The target is an L27 domain-containing protein from Streptomycetaceae: MADHFEHLLLAHDLIARTERAVKRVAHLAVDTGVTFSVDDIVDAVERELPAGYAAPTTGTVTRRDVITQMAQDILSGAMYTGT

The starting design is a minibinder of 94 residues: MSWEERLEEVIEELKGEEKKPGAEDMIEFARDVLRSLKDPNLSEREKLEHALVQLRYLQIFLSIYEKNGGSPEIKKKVREILEEALKEVEKKLA

Backbone model:
């Protein structure tokens, strides 16, 4: 029970951070005319994470792998982002 | 057959592939979706909000599974389930 809700909260928080990073980079690209890579987004997300921040993964998939795929999915419009 | 029933079938198929990157995570999040929808302590809205986050992660791990040699048949089944489930959940939350 507690692990389920904690897992859900972590999962939601990482989505929210990644969505914010994508929006910030998109805004900067429009304002500056500079193109940004997926790696720039991932670096920004990882830089703001607190020490010991856990990844919502149980296997050999790393936190960086998850953030990378999430950013790619958001940029391509493949991921449901809500609202 | 409902997408929930198809998701249960896919979980069993993925158990044979747990060593492939992403497969174990797909199983976990798929089980979490089903658990959330059946949780009597959650309101209907809470069930859907929880399922939405879990389905987003199922989608992420499906992409990772695909890139790491995942079964095309399982990929197709999960893509179809995700498309139907996300559409239903989004409609009900609107």
């Amino acid at each position: 029970m507690a692990d389920h809700f904690e897992h859900l909260l972590l999962a939601h928080d990482l989505i929210a951070r990644t969505e914010r990073a994508v929006k910030r980079v998109a805004h900067l690209a429009v304002d500056t005319g500079v193109t940004f890579s997926v790696d720039d987004i991932v670096d920004a997300v990882e830089r703001e994470l607190p020490a010991g921040y856990a990844a919502p993964t149980t296997g050999t998939v790393t936190r960086r792998d998850v953030i990378t795929q999430m950013a790619q999915d958001i940029l391509s419009g493949a991921m449901y982002t809500g609202t | 057959m409902s997408w929930e029933e198809r998701l249960e079938e896919v979980i069993e198929e993925l158990k044979g592939e747990e060593k492939k990157p992403g497969a174990e995570d797909m199983i976990e999040f798929a089980r979490d979706v089903l658990r959330s929808l059946k949780d009597p302590n959650l309101s209907e809205r809470e069930k859907l909000e929880h399922a939405l986050v879990q389905l987003r992660y199922l989608q992420i791990f499906l992409s990772i599974y695909e890139k790491n040699g995942g079964s095309p048949e399982i990929k197709k089944k999960v893509r179809e389930i995700l498309e139907e489930a996300l559409k239903e959940v989004e409609k009900k939350l609107a």

The site spans a target helix bearing His4, Leu8, Ala11 and Ile15, a loop from Pro56 to Val61, and a later stretch including Gln69, Met70 and Tyr80. The binder meets it mainly with helix 3, flanked by helix 2. All structures and binding outcomes here are computational estimates, and none has been measured.

Trial 1 applies Asn41Ser + Gln54Asn + Ile60Glu to the starting design. Computed binding goes down sharply, and the complex cannot be modelled reliably. Loop residue 41 had no lasting contact and Gln54 only grazed target Leu8, but Ile60 in helix 3 lay against target Gln69, Met70 and Met79. A charge on that largely nonpolar patch is the likeliest cause, though it is not tested alone.

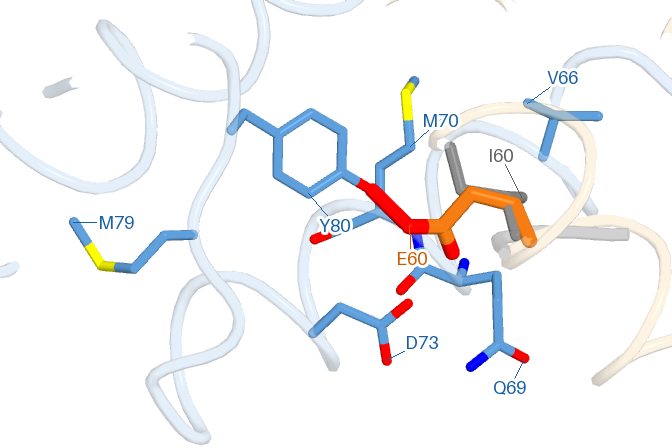
Ile60Glu near target Gln69, Met70 and Met79, with the old side chain gray, the new one orange and target residues blue. These views use one predicted model apiece and draw its polar contacts as dashes; only those that persist from model to model count as bonds in the text.

Trial 2 makes the replacement Glu24Asn. Predicted binding is essentially unchanged. Glu24 in helix 2 rests on target Thr58, which the shorter asparagine hardly reaches, so this contact seems to contribute little. Glu24 stays.

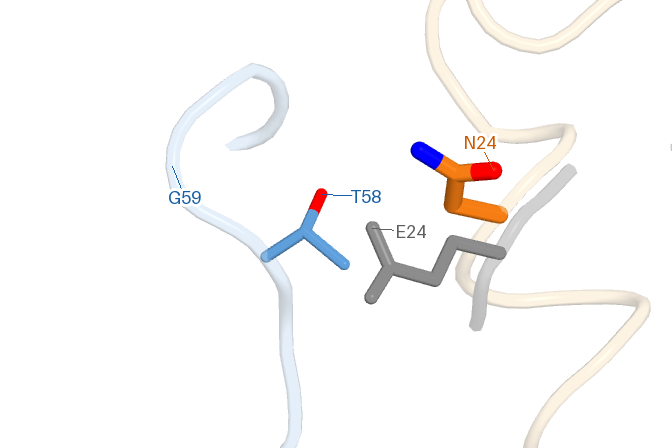
Glu24Asn beside target Thr58 and Gly59.

Trial 3 tests Phe61Tyr, and the predicted effect is negative. Either ring at this helix 3 position sits against target Thr57, Val61 and Val66, and tyrosine adds a hydrogen bond to the backbone of target Pro56. That bond may not repay the cost of taking a hydroxyl out of water. Phe61 is retained.

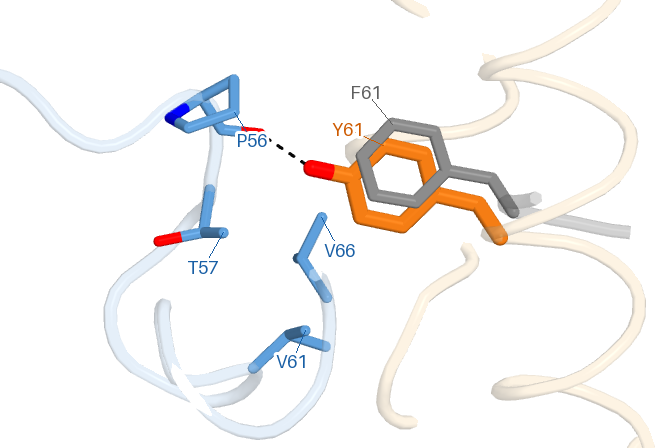
Phe61Tyr among target Pro56, Thr57, Val61 and Val66.

Trial 4, Asp25Gly + Glu28Leu + Ile64Val, is predicted to weaken binding. In helix 2, Gly25 keeps only a backbone hydrogen bond to target Thr58, and residue 28 remains marginal. In helix 3, Ile64 covered target Val61 and Gln69, whereas valine just brushes Val61. Binder Tyr57 and Phe61 also lose contacts. Looser packing could explain the result, and all three replacements are discarded.

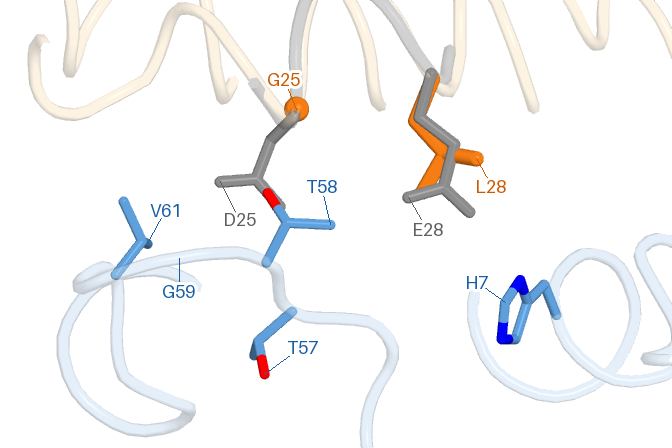
Asp25Gly and Glu28Leu with target His7, Thr57 and Thr58.

Trial 5 introduces Ser36Asp. Computed binding goes up. Serine in helix 2 scarcely reached target His4, while aspartate lies against it and forms a hydrogen bond, plausibly because a carboxylate is a good acceptor for a histidine NH. Binder Gln54 also settles onto target Leu8. This design becomes the running best.

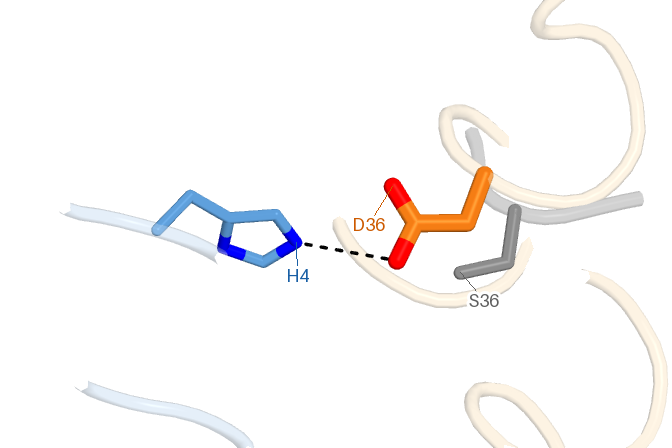
Ser36Asp next to target His4.

Trial 6 takes Asp25Gly alone, with no clear change in predicted binding. Aspartate's side-chain bonds to target Thr57 and Thr58 disappear, but a backbone bond to Thr58 remains and binder Glu24 gains one to target Gly59. This shifts suspicion for trial 4 toward Ile64Val or Glu28Leu. Asp25 stays.

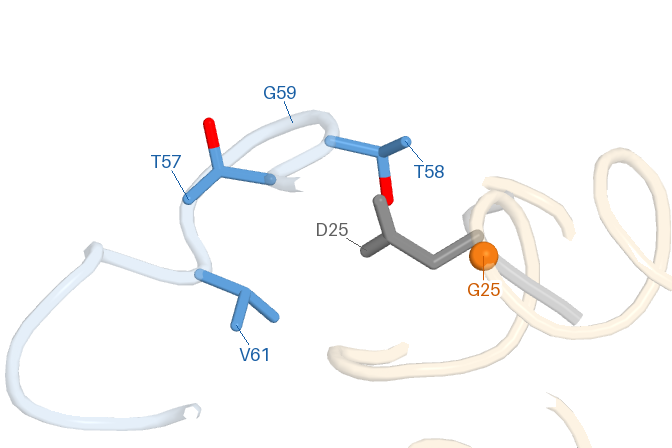
Asp25Gly beside target Thr57, Thr58 and Gly59.

Trial 7 combines Asp36Glu + Lys67Arg + Leu86Glu. The result is expected to be a much weaker binder and is dropped. Glu36 preserves the bond to target His4, but Arg67 in helix 3 loses lysine's hydrogen bonds to target Gln69 and Gln72. Glu86 puts a charge near target Tyr80 and may unsettle helix 4. Either of these last two could be responsible.

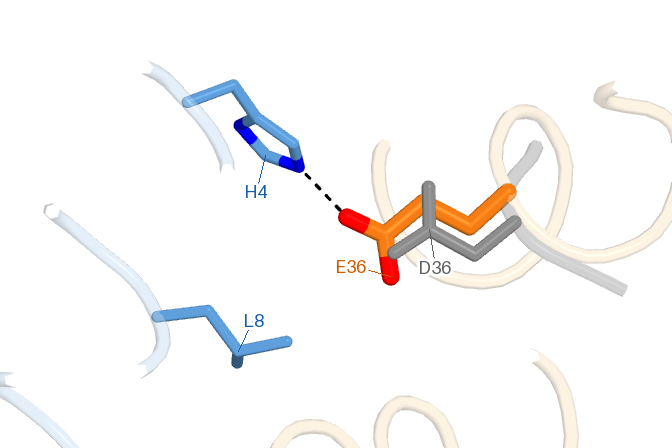
Asp36Glu with target His4 and Leu8.

Trial 8 is Pro21Ala + Arg35His + Arg56Ala, and computed binding holds about level. Loop residue 21 stays peripheral, and His35 in helix 2 gives up arginine's bond to target His4. In helix 3, Ala56 touches target Tyr80 but no longer Ile15 or Met79. Neither arginine appears essential, although the running best keeps both.

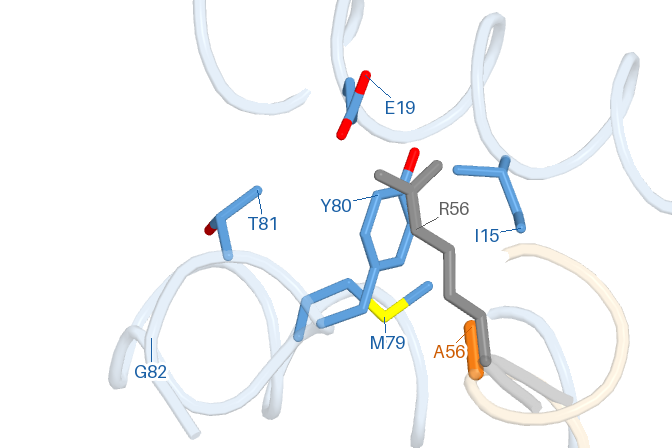
Arg56Ala near target Ile15, Met79 and Tyr80.

Trial 9 tries Glu90Asp. The predicted effect is neutral. Both acids lie against target Tyr80 from helix 4, and aspartate adds a hydrogen bond to it. At the edge of the site, water probably competes for such a bond. The replacement is not kept.

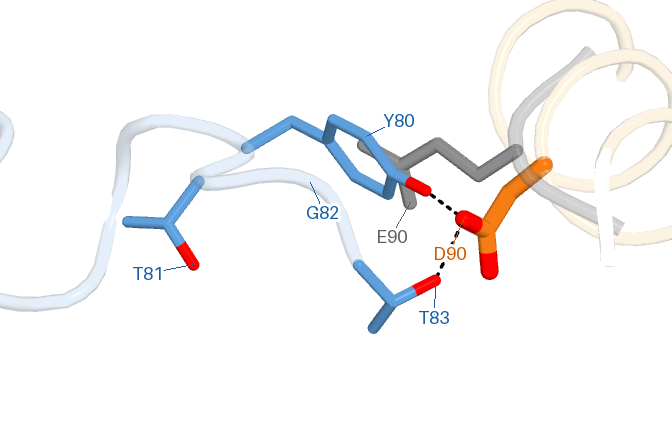
Glu90Asp beside target Tyr80 and Thr81.

With Glu28Lys + Asp36Leu + Val53Arg in trial 10, computed binding goes down. Lys28 draws back from target Thr58, and Leu36 trades the bond to target His4 for contact with Phe5. Val53 in helix 3 nestled among target Leu8, Ala11 and His12, but arginine keeps only His12, perhaps being too long and polar for the space. Binder Tyr57 also loses its bond to target Ala11. The set is dropped.

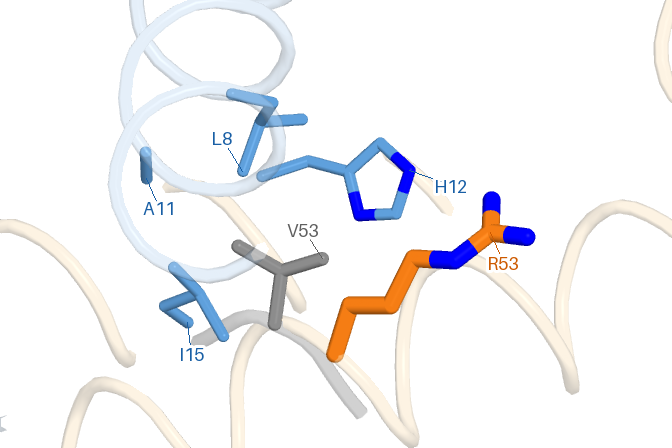
Val53Arg among target Leu8, Ala11 and His12.

Trial 11 brings in Asp25Asn + Glu28Lys + Glu83Lys, which is predicted to strengthen binding. Asn25 keeps a hydrogen bond to target Thr58, and binder Glu24 gains one. Lys28 leaves Thr58 to skim target His7, while Lys83 in helix 4 has no lasting contact. The contacts explain little, but removing three acids may suit a target with a net negative charge. All three enter the running best.

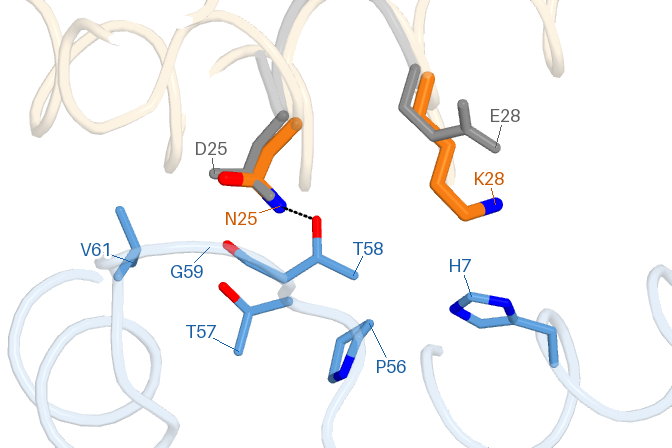
Asp25Asn and Glu28Lys near target His7, Thr57 and Thr58.

Trial 12, Met26Val + Asn41Asp + Gln54Phe, leaves predicted binding much as it was. Residues 26 and 41 stay clear of the target. Phe54 extends glutamine's contact with target Leu8 to His4 and His7, and binder Lys28 and Asp32 form bonds to His7. The added contacts bring no evident net gain, and the running best stands.

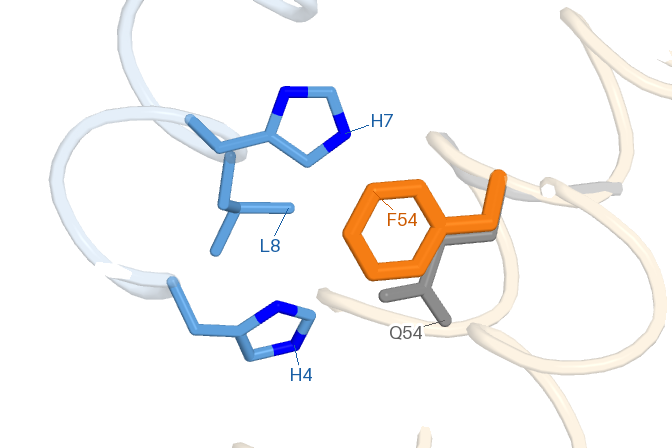
Gln54Phe with target His4, His7 and Leu8.

Trial 13 tests Tyr57Ala + Ile60Leu + Lys67Arg, all in helix 3. The predicted effect is strongly negative, and no dependable binding arrangement emerges. Tyr57 had bridged target Ala11, Ile15, Pro56 and Met70 while hydrogen bonding to the Ala11 backbone. Alanine presumably leaves a cavity, though the other two replacements also disturb interface residues. None is kept.

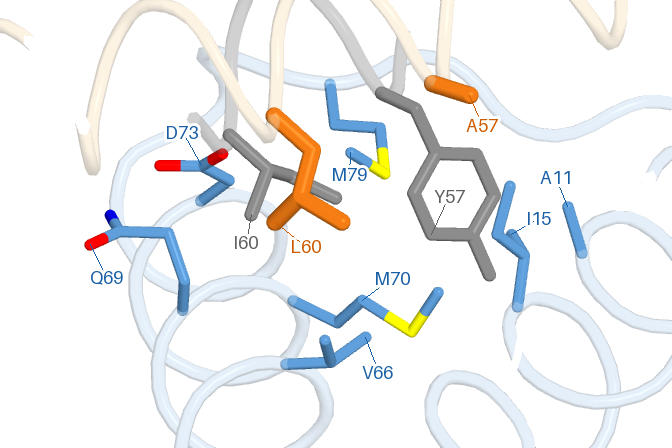
Ile60Leu and Tyr57Ala near target Ala11, Ile15, Gln69 and Met70.

Trial 14 makes the single replacement Tyr57Pro, and computed binding falls steeply. Of tyrosine's partners, proline touches only target Ala11, and binder helix 2 loses contacts too. Proline may distort helix 3, but like alanine it lacks the large ring and hydroxyl, which suggests a shared cause. Tyr57 stays.

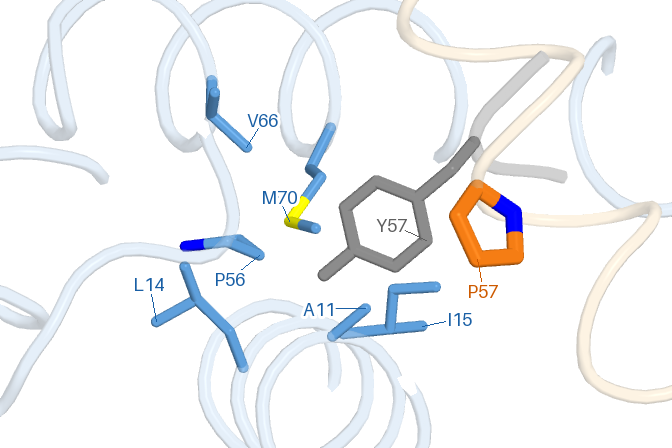
Tyr57Pro among target Ala11, Ile15, Pro56 and Met70.

Trial 15 applies Arg56Lys + Leu86Phe + Ala94Ser. This design is expected to be a stronger binder. Lys56 preserves arginine's contacts with target Ile15, Met79 and Tyr80, and terminal Ser94 stays away from the target. Phe86 reaches target Tyr80, which leucine did not steadily do. That aromatic contact is a plausible source of the gain, though it is not isolated. All three are carried forward.

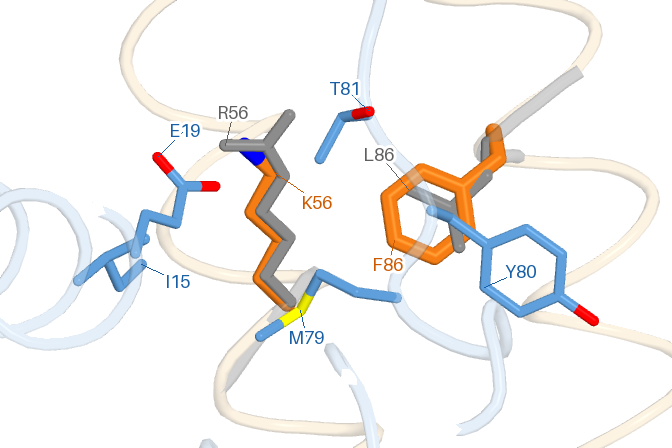
Arg56Lys and Leu86Phe with target Ile15, Met79 and Tyr80.

Trial 16, Ile60Gly, is predicted to weaken binding greatly. Isoleucine pressed against target Gln69 and Met70, whereas glycine only skims Gln69 and Asp73. The loss likely reflects missing nonpolar bulk, perhaps compounded by a more flexible helix. Ile60 is retained.

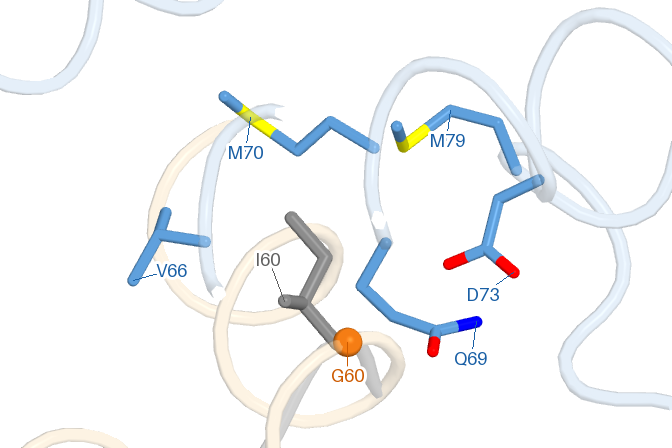
Ile60Gly near target Gln69, Met70 and Asp73.

Trial 17 combines Lys56Arg + Ile60Gln + Phe86Leu. Computed binding goes far down. Arg56 keeps the same partners, while Leu86 lets go of target Tyr80. Gln60 touches more of the target than isoleucine did, with hydrogen bonds to the Met70 backbone and Asp73. Since the other two replacements restore previously tolerated residues, the size of the drop suggests that a polar side chain suits position 60 poorly. The set is discarded.

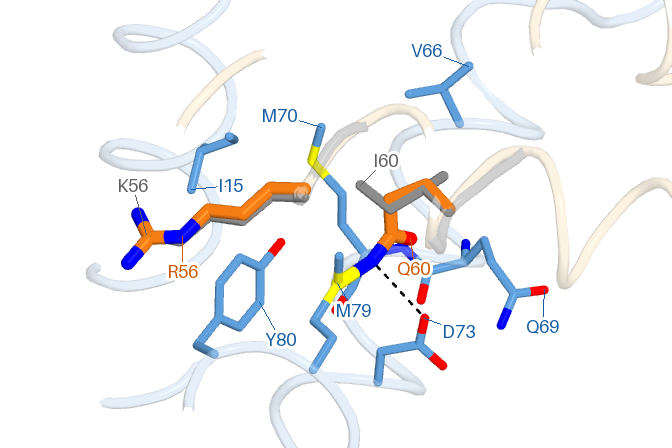
Ile60Gln and Lys56Arg near target Ile15, Met70, Asp73 and Met79.

Trial 18 introduces Lys20Tyr + Ala51Val + Glu90Leu + Lys91Arg, and the predicted effect is positive. Residues 20, 51 and 91 have no lasting target contact, and Leu90, like glutamate, only grazes target Tyr80. Elsewhere, binder Gln59 now rests on target Ala78 and Gly82, and Phe86 on target Thr81. The benefit may be indirect, through a better fit at the target's C-terminal end. All four are kept.

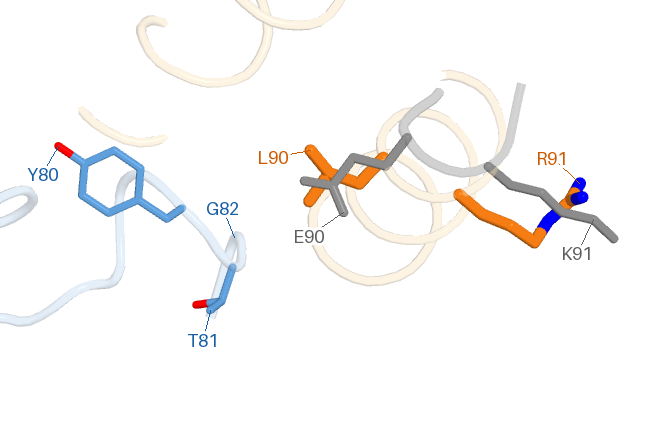
Glu90Leu and Lys91Arg near target Tyr80, Thr81 and Gly82.

The best design overall carries the replacements from trials 5, 11, 15 and 18. It has a confidently modelled interface and is expected to be a much stronger binder than the starting design.

Its sequence is: MSWEERLEEVIEELKGEEKYPGAENMIKFARDVLRDLKDPNLSEREKLEHVLVQLKYLQIFLSIYEKNGGSPEIKKKVREILKEAFKEVLRKLS

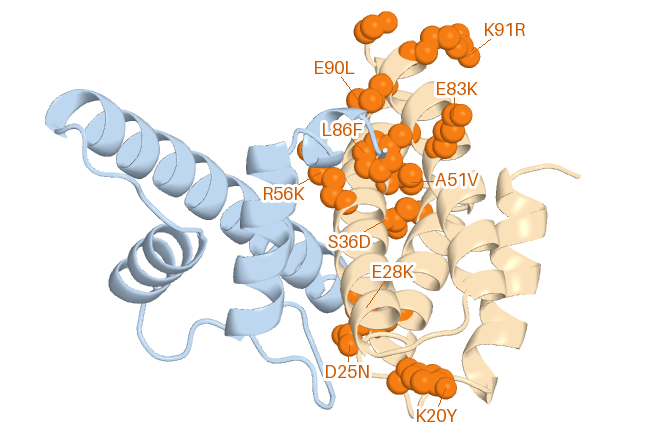
The whole final complex, with the target pale blue, the binder pale orange and side chains that differ from the start as orange spheres.

For this target, the predictions favor a closely fitting, mostly nonpolar face on binder helix 3. Tyr57 supplies a large ring and a bond to the target Ala11 backbone, Ile60 supplies nonpolar bulk against target Gln69 and Met70, and phenylalanine is preferred to tyrosine at 61. Evidence from combined replacements also supports compact Val53 near target Leu8, Ile64 over target Val61, and Lys67 bonding to target Gln69 and Gln72.

Around that core, they favor Asp36 as an acceptor for target His4 and, less certainly, aromatic Phe86 near the target's C-terminus and fewer acidic side chains elsewhere. Binder positions 24, 25, 35, 54, 56 and 90 appear tolerant. They disfavor small residues at 57, glycine or polar residues at 60, and probably a long charged residue at 53. An extra hydrogen bond or a wider contact does not by itself mean stronger predicted binding.